Substitutions in a minibinder modelled against von Willebrand factor A domain-containing protein 5A

The surface covered on the target, von Willebrand factor A domain-containing protein 5A from Percomorphaceae, is largely helical and places nonpolar, leucine-rich patches beside acidic side chains and a lysine. A 66-residue minibinder lies against it with two helices. All structures and outcomes described here come from computation, and none has been measured.

Target sequence: MIMQAVLQDDISDPPPQDLLLQLVSLQKASGCWALDSHLADALGKTIDELRKAKPEATGNNKMEDEVWATILALIWLHGEKMDAEDEWSLLAQKALSWLQATNAPYSTKCVDVGNSLLGSKVKKEDLGL

Starting binder sequence: PSGMTKAEKRMALRIFVLPIVDTVLWYIKKVLADGSYSKKEKRQKIAKIIKIAIKLINKMRRKLNQ

A model of the two together, with the target as the first chain:
């Protein structure tokens, strides 16, 4: 019925480009993000940069792609949008619940590498991991 | 500024809102199922999350009306 689409513009008064709304609109109903070019654009990167930085894994790439993408989104929110934390806190809680349900020890590796990629210093504890 | 028509703005808002509503309902279900919260605490948590959702939806609505 209603198509899921990437939102390009904010509805507020003439503010700067709102990457928060861009990122939030990409979150799946399950709580995770997909590793794709839309996510990369929201993070100010290319999909190639995200894939090259992705930590080496031992298992199926689909699940690990979503863990990587979701950790990157959370790092970005905590590193770039703490001043608007009340706007994304609900969505971050759903993402954390998804990460915990996947039993993903890979997440720790993703935090360290994701900080380096995004130029952030977000602690694993601050993400709730 | 956006080059979107009014019809496109309405559709974009609806597409944005539906996942947020789903997330609110998910959170409400989680809070109601948690036996560690009192009735008052459950009401407060649910009210807060609805306020957050409305704020986010209004931010998107304002952006689309530029």
């Amino acid at each position: 019925m209603i198509m899921q689409a990437v939102l390009q513009d904010d509805i507020s008064d003439p503010p700067p480009q709102d990457l928060l709304l861009q990122l939030v609109s990409l979150q799946k109903a399950s709580g995770c993000w997909a590793l794709d070019s839309h996510l990369a654009d929201a993070l100010g990167k290319t999909i190639d940069e995200l894939r090259k930085a992705k930590p080496e894994a031992t298992g199926n790439n689909k699940m690990e792609d979503e863990v990587w993408a979701t950790i990157l989104a959370l790092i970005w929110l905590h590193g770039e949008k703490m001043d608007a934390e009340d706007e994304w806190s609900l969505l971050a809680q759903k993402a954390l619940s998804w990460l915990q349900a996947t039993n993903a020890p890979y997440s720790t590796k993703c935090v360290d590498v994701g900080n380096s990629l995004l130029g952030s210093k977000v602690k694993k504890e601050d993400l709730g991991l | 500024p956006s080059g979107m028509t009014k019809a496109e703005k309405r559709m974009a808002l609806r597409i944005f809102v539906l996942p947020i509503v789903d997330t609110v309902l998910w959170y409400i279900k989680k809070v109601l199922a948690d036996g560690s919260y009192s009735k008052k605490e459950k009401r407060q948590k649910i009210a807060k999350i609805i306020k957050i959702a409305i704020k986010l939806i209004n931010k998107m609505r304002r952006k689309l009306n530029q």

In the starting model, the binder's first helix rests on target L21, V24 and S25 and on the stretch from L90 to S97. Its second helix also reaches target L21 and L90, and meets the acidic D18, D86 and E87. Each candidate is made from, and compared with, the current lead, which is initially the starting design.

1. N58→K puts a positive charge on the binder's second helix, replacing an asparagine that has no steady contact with the target. Weaker binding is computed for this edit. The candidate cannot be placed on the target with confidence, and the contacts do not explain why.

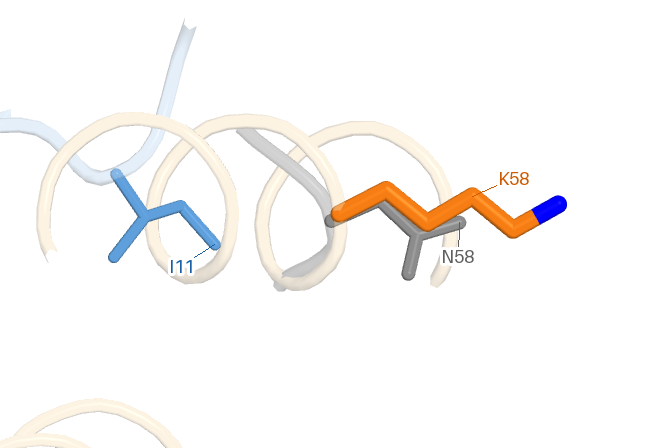
Binder edit N58→K is overlaid on the earlier pose near target I11, with the old side chain gray, the new one orange and the target blue. These views use one predicted model apiece and draw its polar contacts as dashes; the discussion ignores those that don't recur across predictions.

2. T23→Y enlarges a first-helix threonine that lies against target L90, L91 and K94. The variant probably binds the target worse. No dependable pose emerges, which suggests that a tyrosine ring is too large for the space among these side chains.

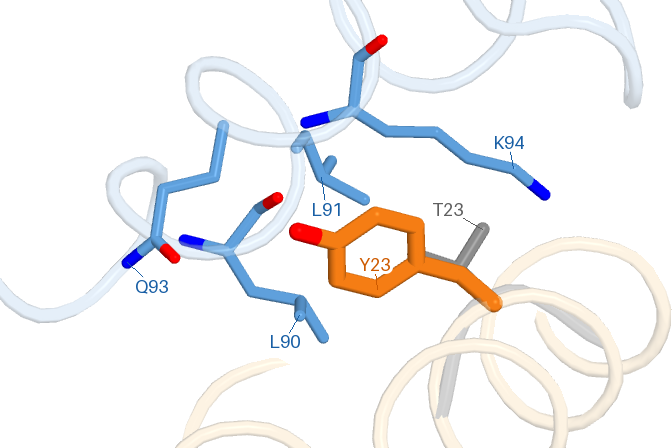
T23→Y is overlaid on the earlier pose beside target L90, L91, Q93 and K94.

3. K63→Y modifies the binder late in its second helix, where the lysine touches target L21. Predicted affinity rises, and the candidate becomes the current lead. In a shifted pose, the tyrosine meets target P15, D18 and L21, and binder P1 also reaches target P15. A flat aromatic ring plausibly covers this proline and leucine surface better than a flexible, charged chain.

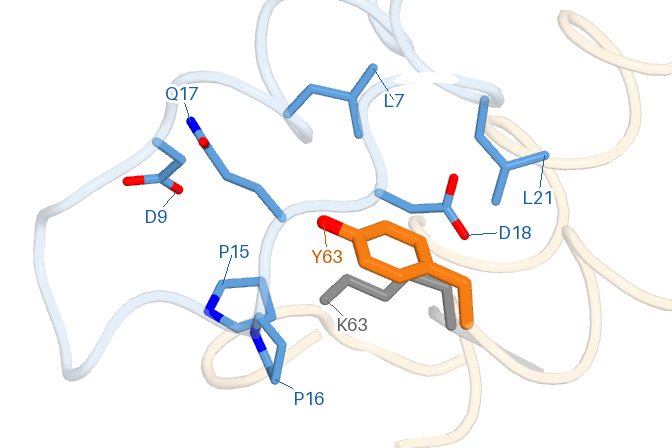
K63→Y is shown with target L7, P15, P16, D18 and L21.

4. I52→G removes a second-helix side chain that rests against target D86. Under this edit, modelled affinity moves sharply downward. The binder has no reliable placement. Glycine gives up packing and makes a helix more flexible, and this particular sequence may be unable to absorb those costs.

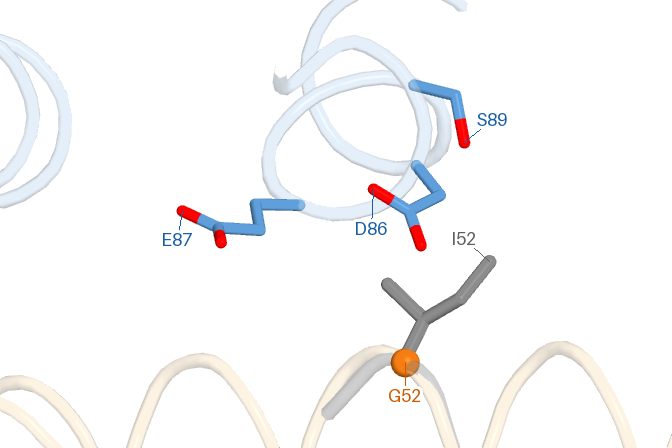
I52→G is overlaid on the earlier pose beside target D86, E87 and S89.

5. M4→L + T23→L replaces a loop methionine touching target V6 and the threonine that, in the current lead, touches target L90 and K94 and hydrogen-bonds to the latter. Predicted binding deteriorates greatly. The pose is uncertain; leucine is bulkier than threonine and lacks its hydroxyl, but either edit could be responsible.

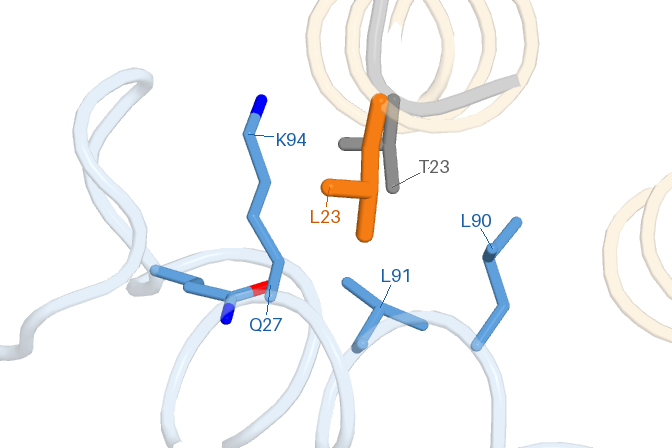
T23→L is overlaid on the earlier pose among target Q27, L90, L91 and K94.

6. I49→G strips the side chain from a second-helix position that contacts target L90. Much tighter binding is computed, and the edit joins K63→Y in the current lead. The glycine only grazes target L90, while binder L56 gains contact with target L91. Removing bulk may let the helix settle more closely against the target farther along its length.

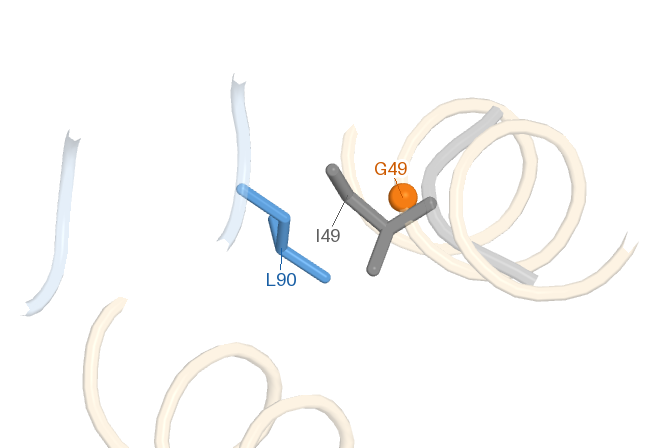
I49→G is shown beside target L90.

7. I52→Y + M60→W places large aromatic rings on the second helix, where the isoleucine touches target D86 and E87 and the methionine touches target L21. This variant is expected to bind far worse. It yields no trustworthy pose. Crowding is a reasonable inference, although this pair alone cannot show which ring would cause it.

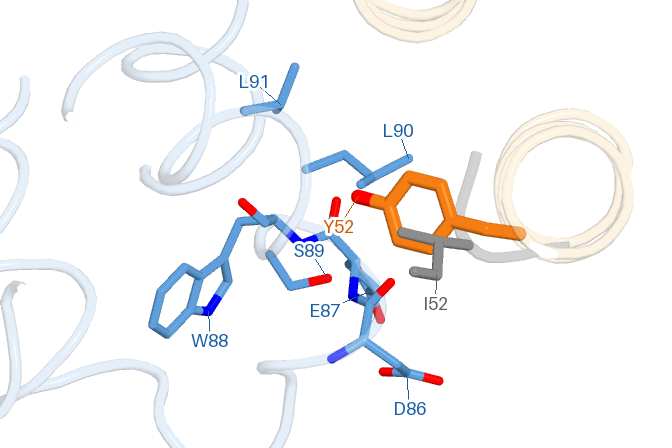
I52→Y is shown with the target stretch from D86 to L91.

8. W26→E alters the first helix at a tryptophan lying across target Q93, K94 and S97. Predicted affinity falls steeply, and the binder's position becomes uncertain. Although glutamate could in principle pair with target K94, its charge apparently cannot substitute for the broad packing surface of the indole ring.

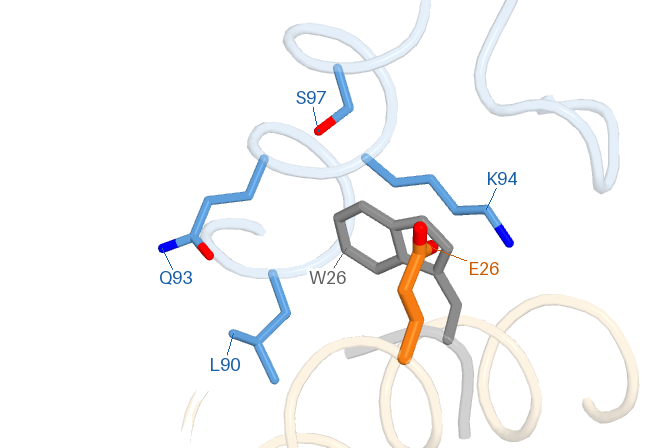
W26→E is shown with target L90, Q93, K94 and S97.

9. A12→L enlarges a first-helix alanine that only brushes target V6. Under this edit, computed affinity moves far downward. The leucine finds no lasting contact, the pose shifts, and binder I15, K55 and K59 lose their packing against target I2, D86 and L20, respectively. The larger side chain seems to disturb how the whole binder sits.

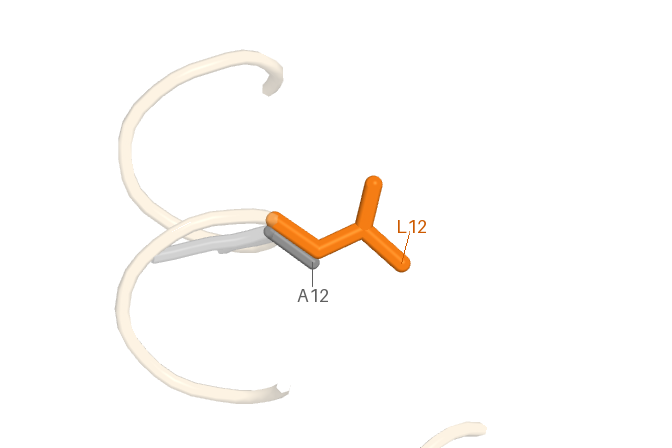
A12→L is shown with the old binder laid onto the new pose and no target residue near enough to draw.

10. G3→K + T23→L changes a loop glycine without a stable target contact, together with the threonine nestled against target L90, L91 and K94. Binding after these edits is predicted to deteriorate severely. No convincing pose results. Suspicion falls on T23→L, which is shared with candidate 5, though neither candidate isolates it.

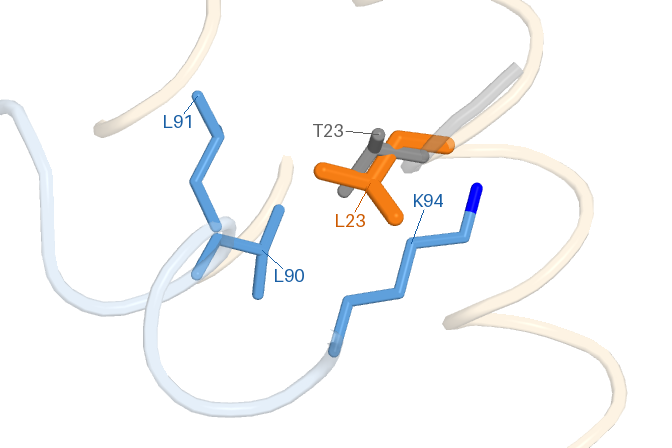
T23→L is overlaid on the earlier pose beside target L90, L91 and K94.

11. M4→L + T23→L returns in a binder that now carries G49, with the methionine on target V6 and the threonine on target L90, L91 and K94. Far weaker binding is again computed. The placement remains unreliable, so whatever room I49→G creates does not appear to accommodate this pair.

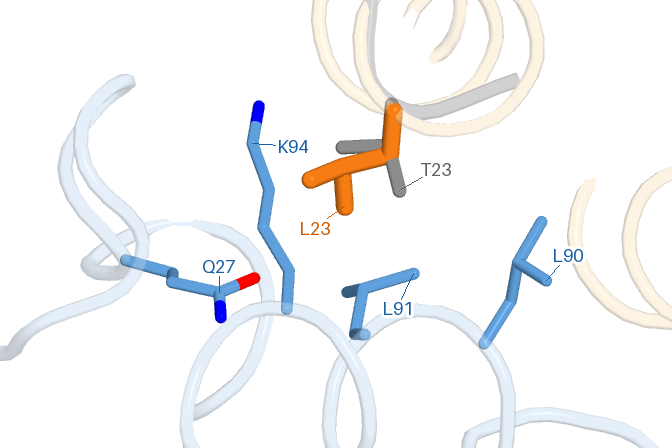
T23→L is overlaid on the earlier pose with target Q27, L90, L91 and K94.

12. Y63→F removes only the hydroxyl from a tyrosine that now touches target M3, P15, D18 and L21 and hydrogen-bonds to the backbone of target P16. The variant probably binds much worse. It has no secure pose despite keeping the ring. The hydroxyl therefore seems important, perhaps through that hydrogen bond or because a polar tip suits the neighbourhood of target D18.

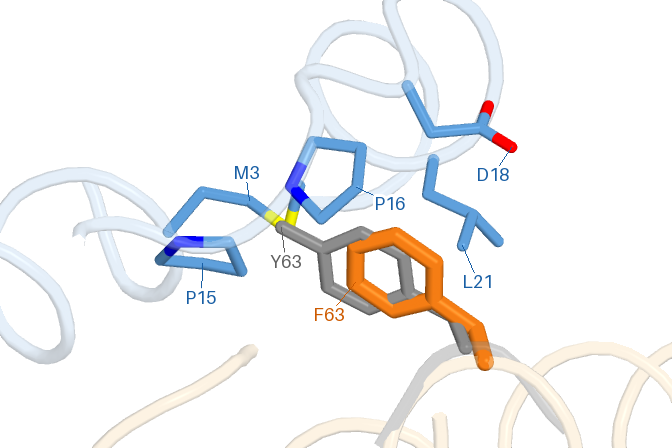
Y63→F is overlaid on the earlier pose among target M3, P15, P16, D18 and L21.

13. K59→G modifies the second helix at a lysine that forms salt bridges with target D18 and E87 and lies against target L20, L21 and E87. Expected affinity falls a long way, and no reliable complex is modelled. The likely cost is the loss of both charge pairing and packing, possibly compounded by a looser helix.

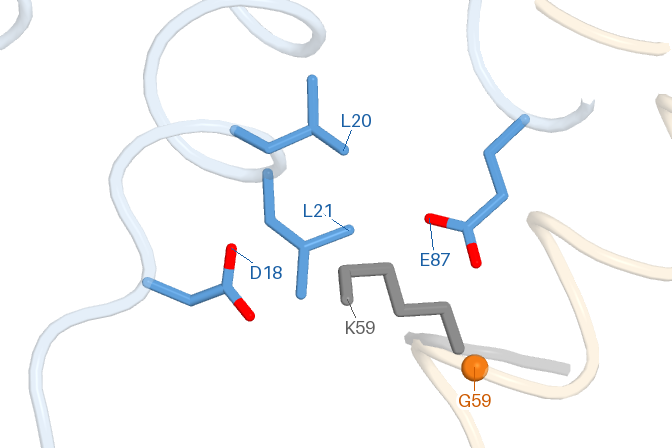
K59→G is overlaid on the earlier pose among target D18, L20, L21 and E87.

14. G3→Q adds a polar side chain at a binder loop position with no persistent target contact. Under this edit, predicted affinity hardly moves, and the current lead is retained. The glutamine likewise finds no steady partner, consistent with a position that contributes little to the interface.

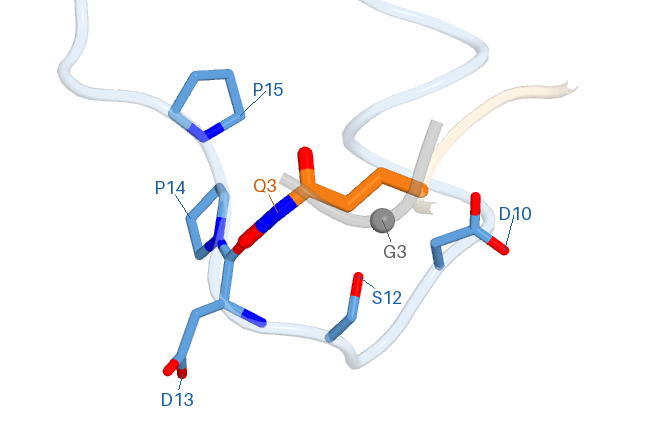
G3→Q is shown near target D10, S12, D13, P14 and P15.

15. K55→I + L56→V replaces a lysine salt-bridged to target D86 and a leucine touching target E87 and L91. Modelled binding deteriorates sharply, leaving the pose in doubt. The pair removes a charge, shortens a nonpolar side chain and puts adjacent β-branched residues in a helix. Any of these could contribute, and their effects cannot be separated here.

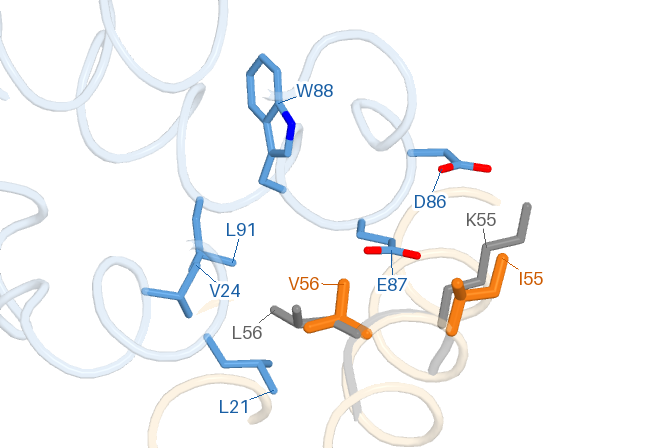
K55→I + L56→V is overlaid on the earlier pose near target L21, D86, E87 and L91.

16. M60→Y substitutes a ring for the methionine resting on target L21. Essentially unaltered binding is computed, and the edit is not carried forward. The tyrosine still touches target L21, although binder I15, T23 and Y63 lose contact with target I2, L91 and P15, respectively. The site appears to tolerate this ring without any net benefit.

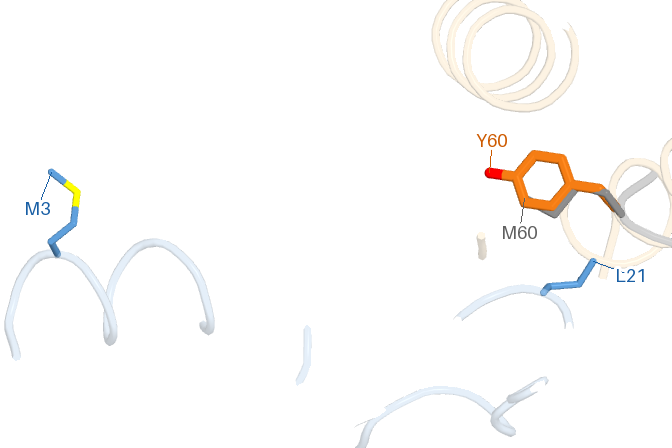
M60→Y is shown beside target M3 and L21.

17. I52→Y, now on its own, replaces the isoleucine lying against target D86 and E87. The variant is predicted to bind far worse. It cannot be positioned reliably, perhaps because the ring crowds these acidic residues. This edit would suffice to account for candidate 7, so the effect of M60→W remains unknown.

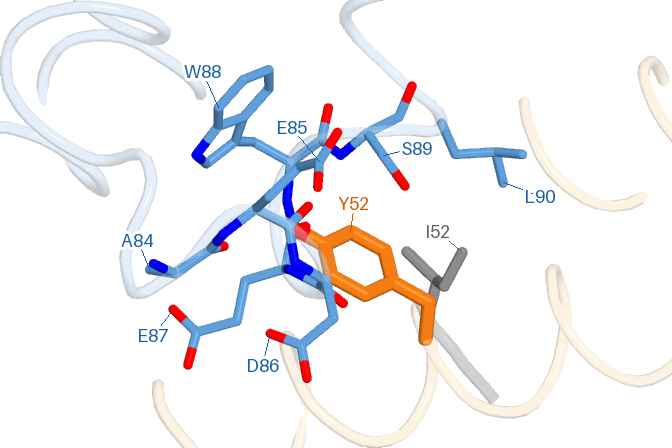
I52→Y is overlaid on the earlier pose beside the target stretch from A84 to L90.

18. I52→G + K59→R changes the same isoleucine, on target D86 and E87, and the lysine that bridges target D18 and E87. Predicted affinity rises, and both edits enter the current lead. The glycine scarcely reaches its former partners, and binder Y63 loses contact with target P15. The arginine keeps both salt bridges and lies against target D18, L20 and L21, though close to the like-charged target K81. Its broad guanidinium group may suit the acidic pair, but neither edit can be credited separately. Since I52→G was strongly disfavoured in candidate 4, its effect may depend on binder G49, R59 or both.

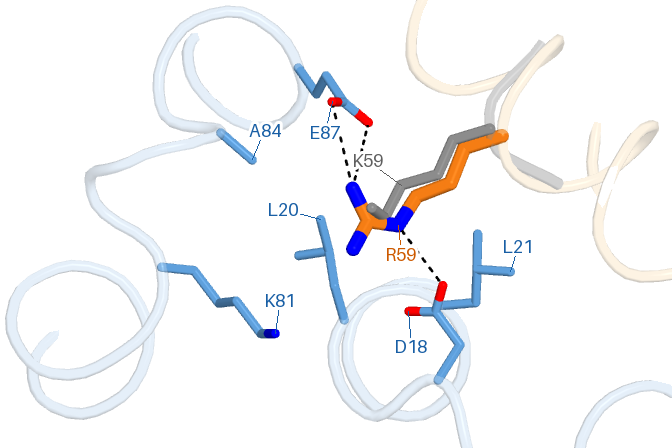
K59→R is shown among target D18, L20, L21, K81, A84 and E87.

The best design overall is candidate 18, which carries I49→G + I52→G + K59→R + K63→Y and is predicted to bind far better than the starting design.

Final binder sequence: PSGMTKAEKRMALRIFVLPIVDTVLWYIKKVLADGSYSKKEKRQKIAKGIKGAIKLINRMRRYLNQ

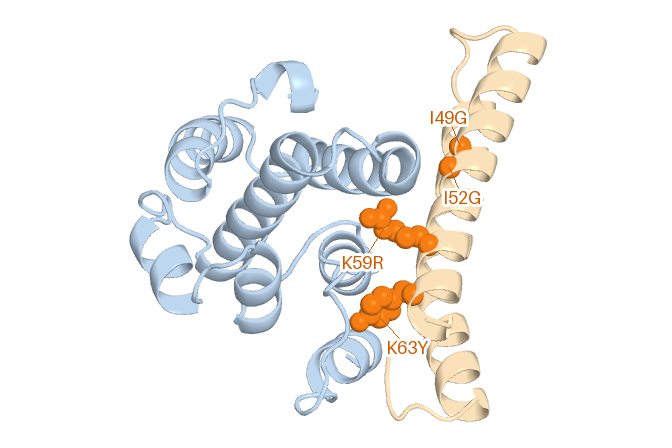
The whole final complex is shown with the target pale blue, the binder pale orange and the side chains that differ from the start as orange spheres.

Taken together, the predictions favour a binder that covers the target's leucines while pairing with the charges around them. On the first helix, this means a broad aromatic W26 across target Q93, K94 and S97, and a compact T23 against target L90, L91 and K94. Binder F16 on target L21 and V24, binder Y27 on target L90, and the salt bridge from binder D22 to target K94 complete that face, although no edit tests them.

On the second helix, the predictions favour a long, positive side chain at position 59 between target D18 and E87, and tyrosine, with its hydroxyl, at position 63, where it finally touches target M3, L7, D18 and L21. Binder K55 and L56 are best kept as a pair facing target D86, E87 and L91, while position 60 accepts methionine or tyrosine over target L21. Glycine is preferred to isoleucine at binder position 49, but at 52 it is supported only alongside G49 and R59. The changes to avoid in the binder are added bulk at 12, 23 or 52, lysine at 58, glutamate at 26, glycine at 59 and phenylalanine at 63.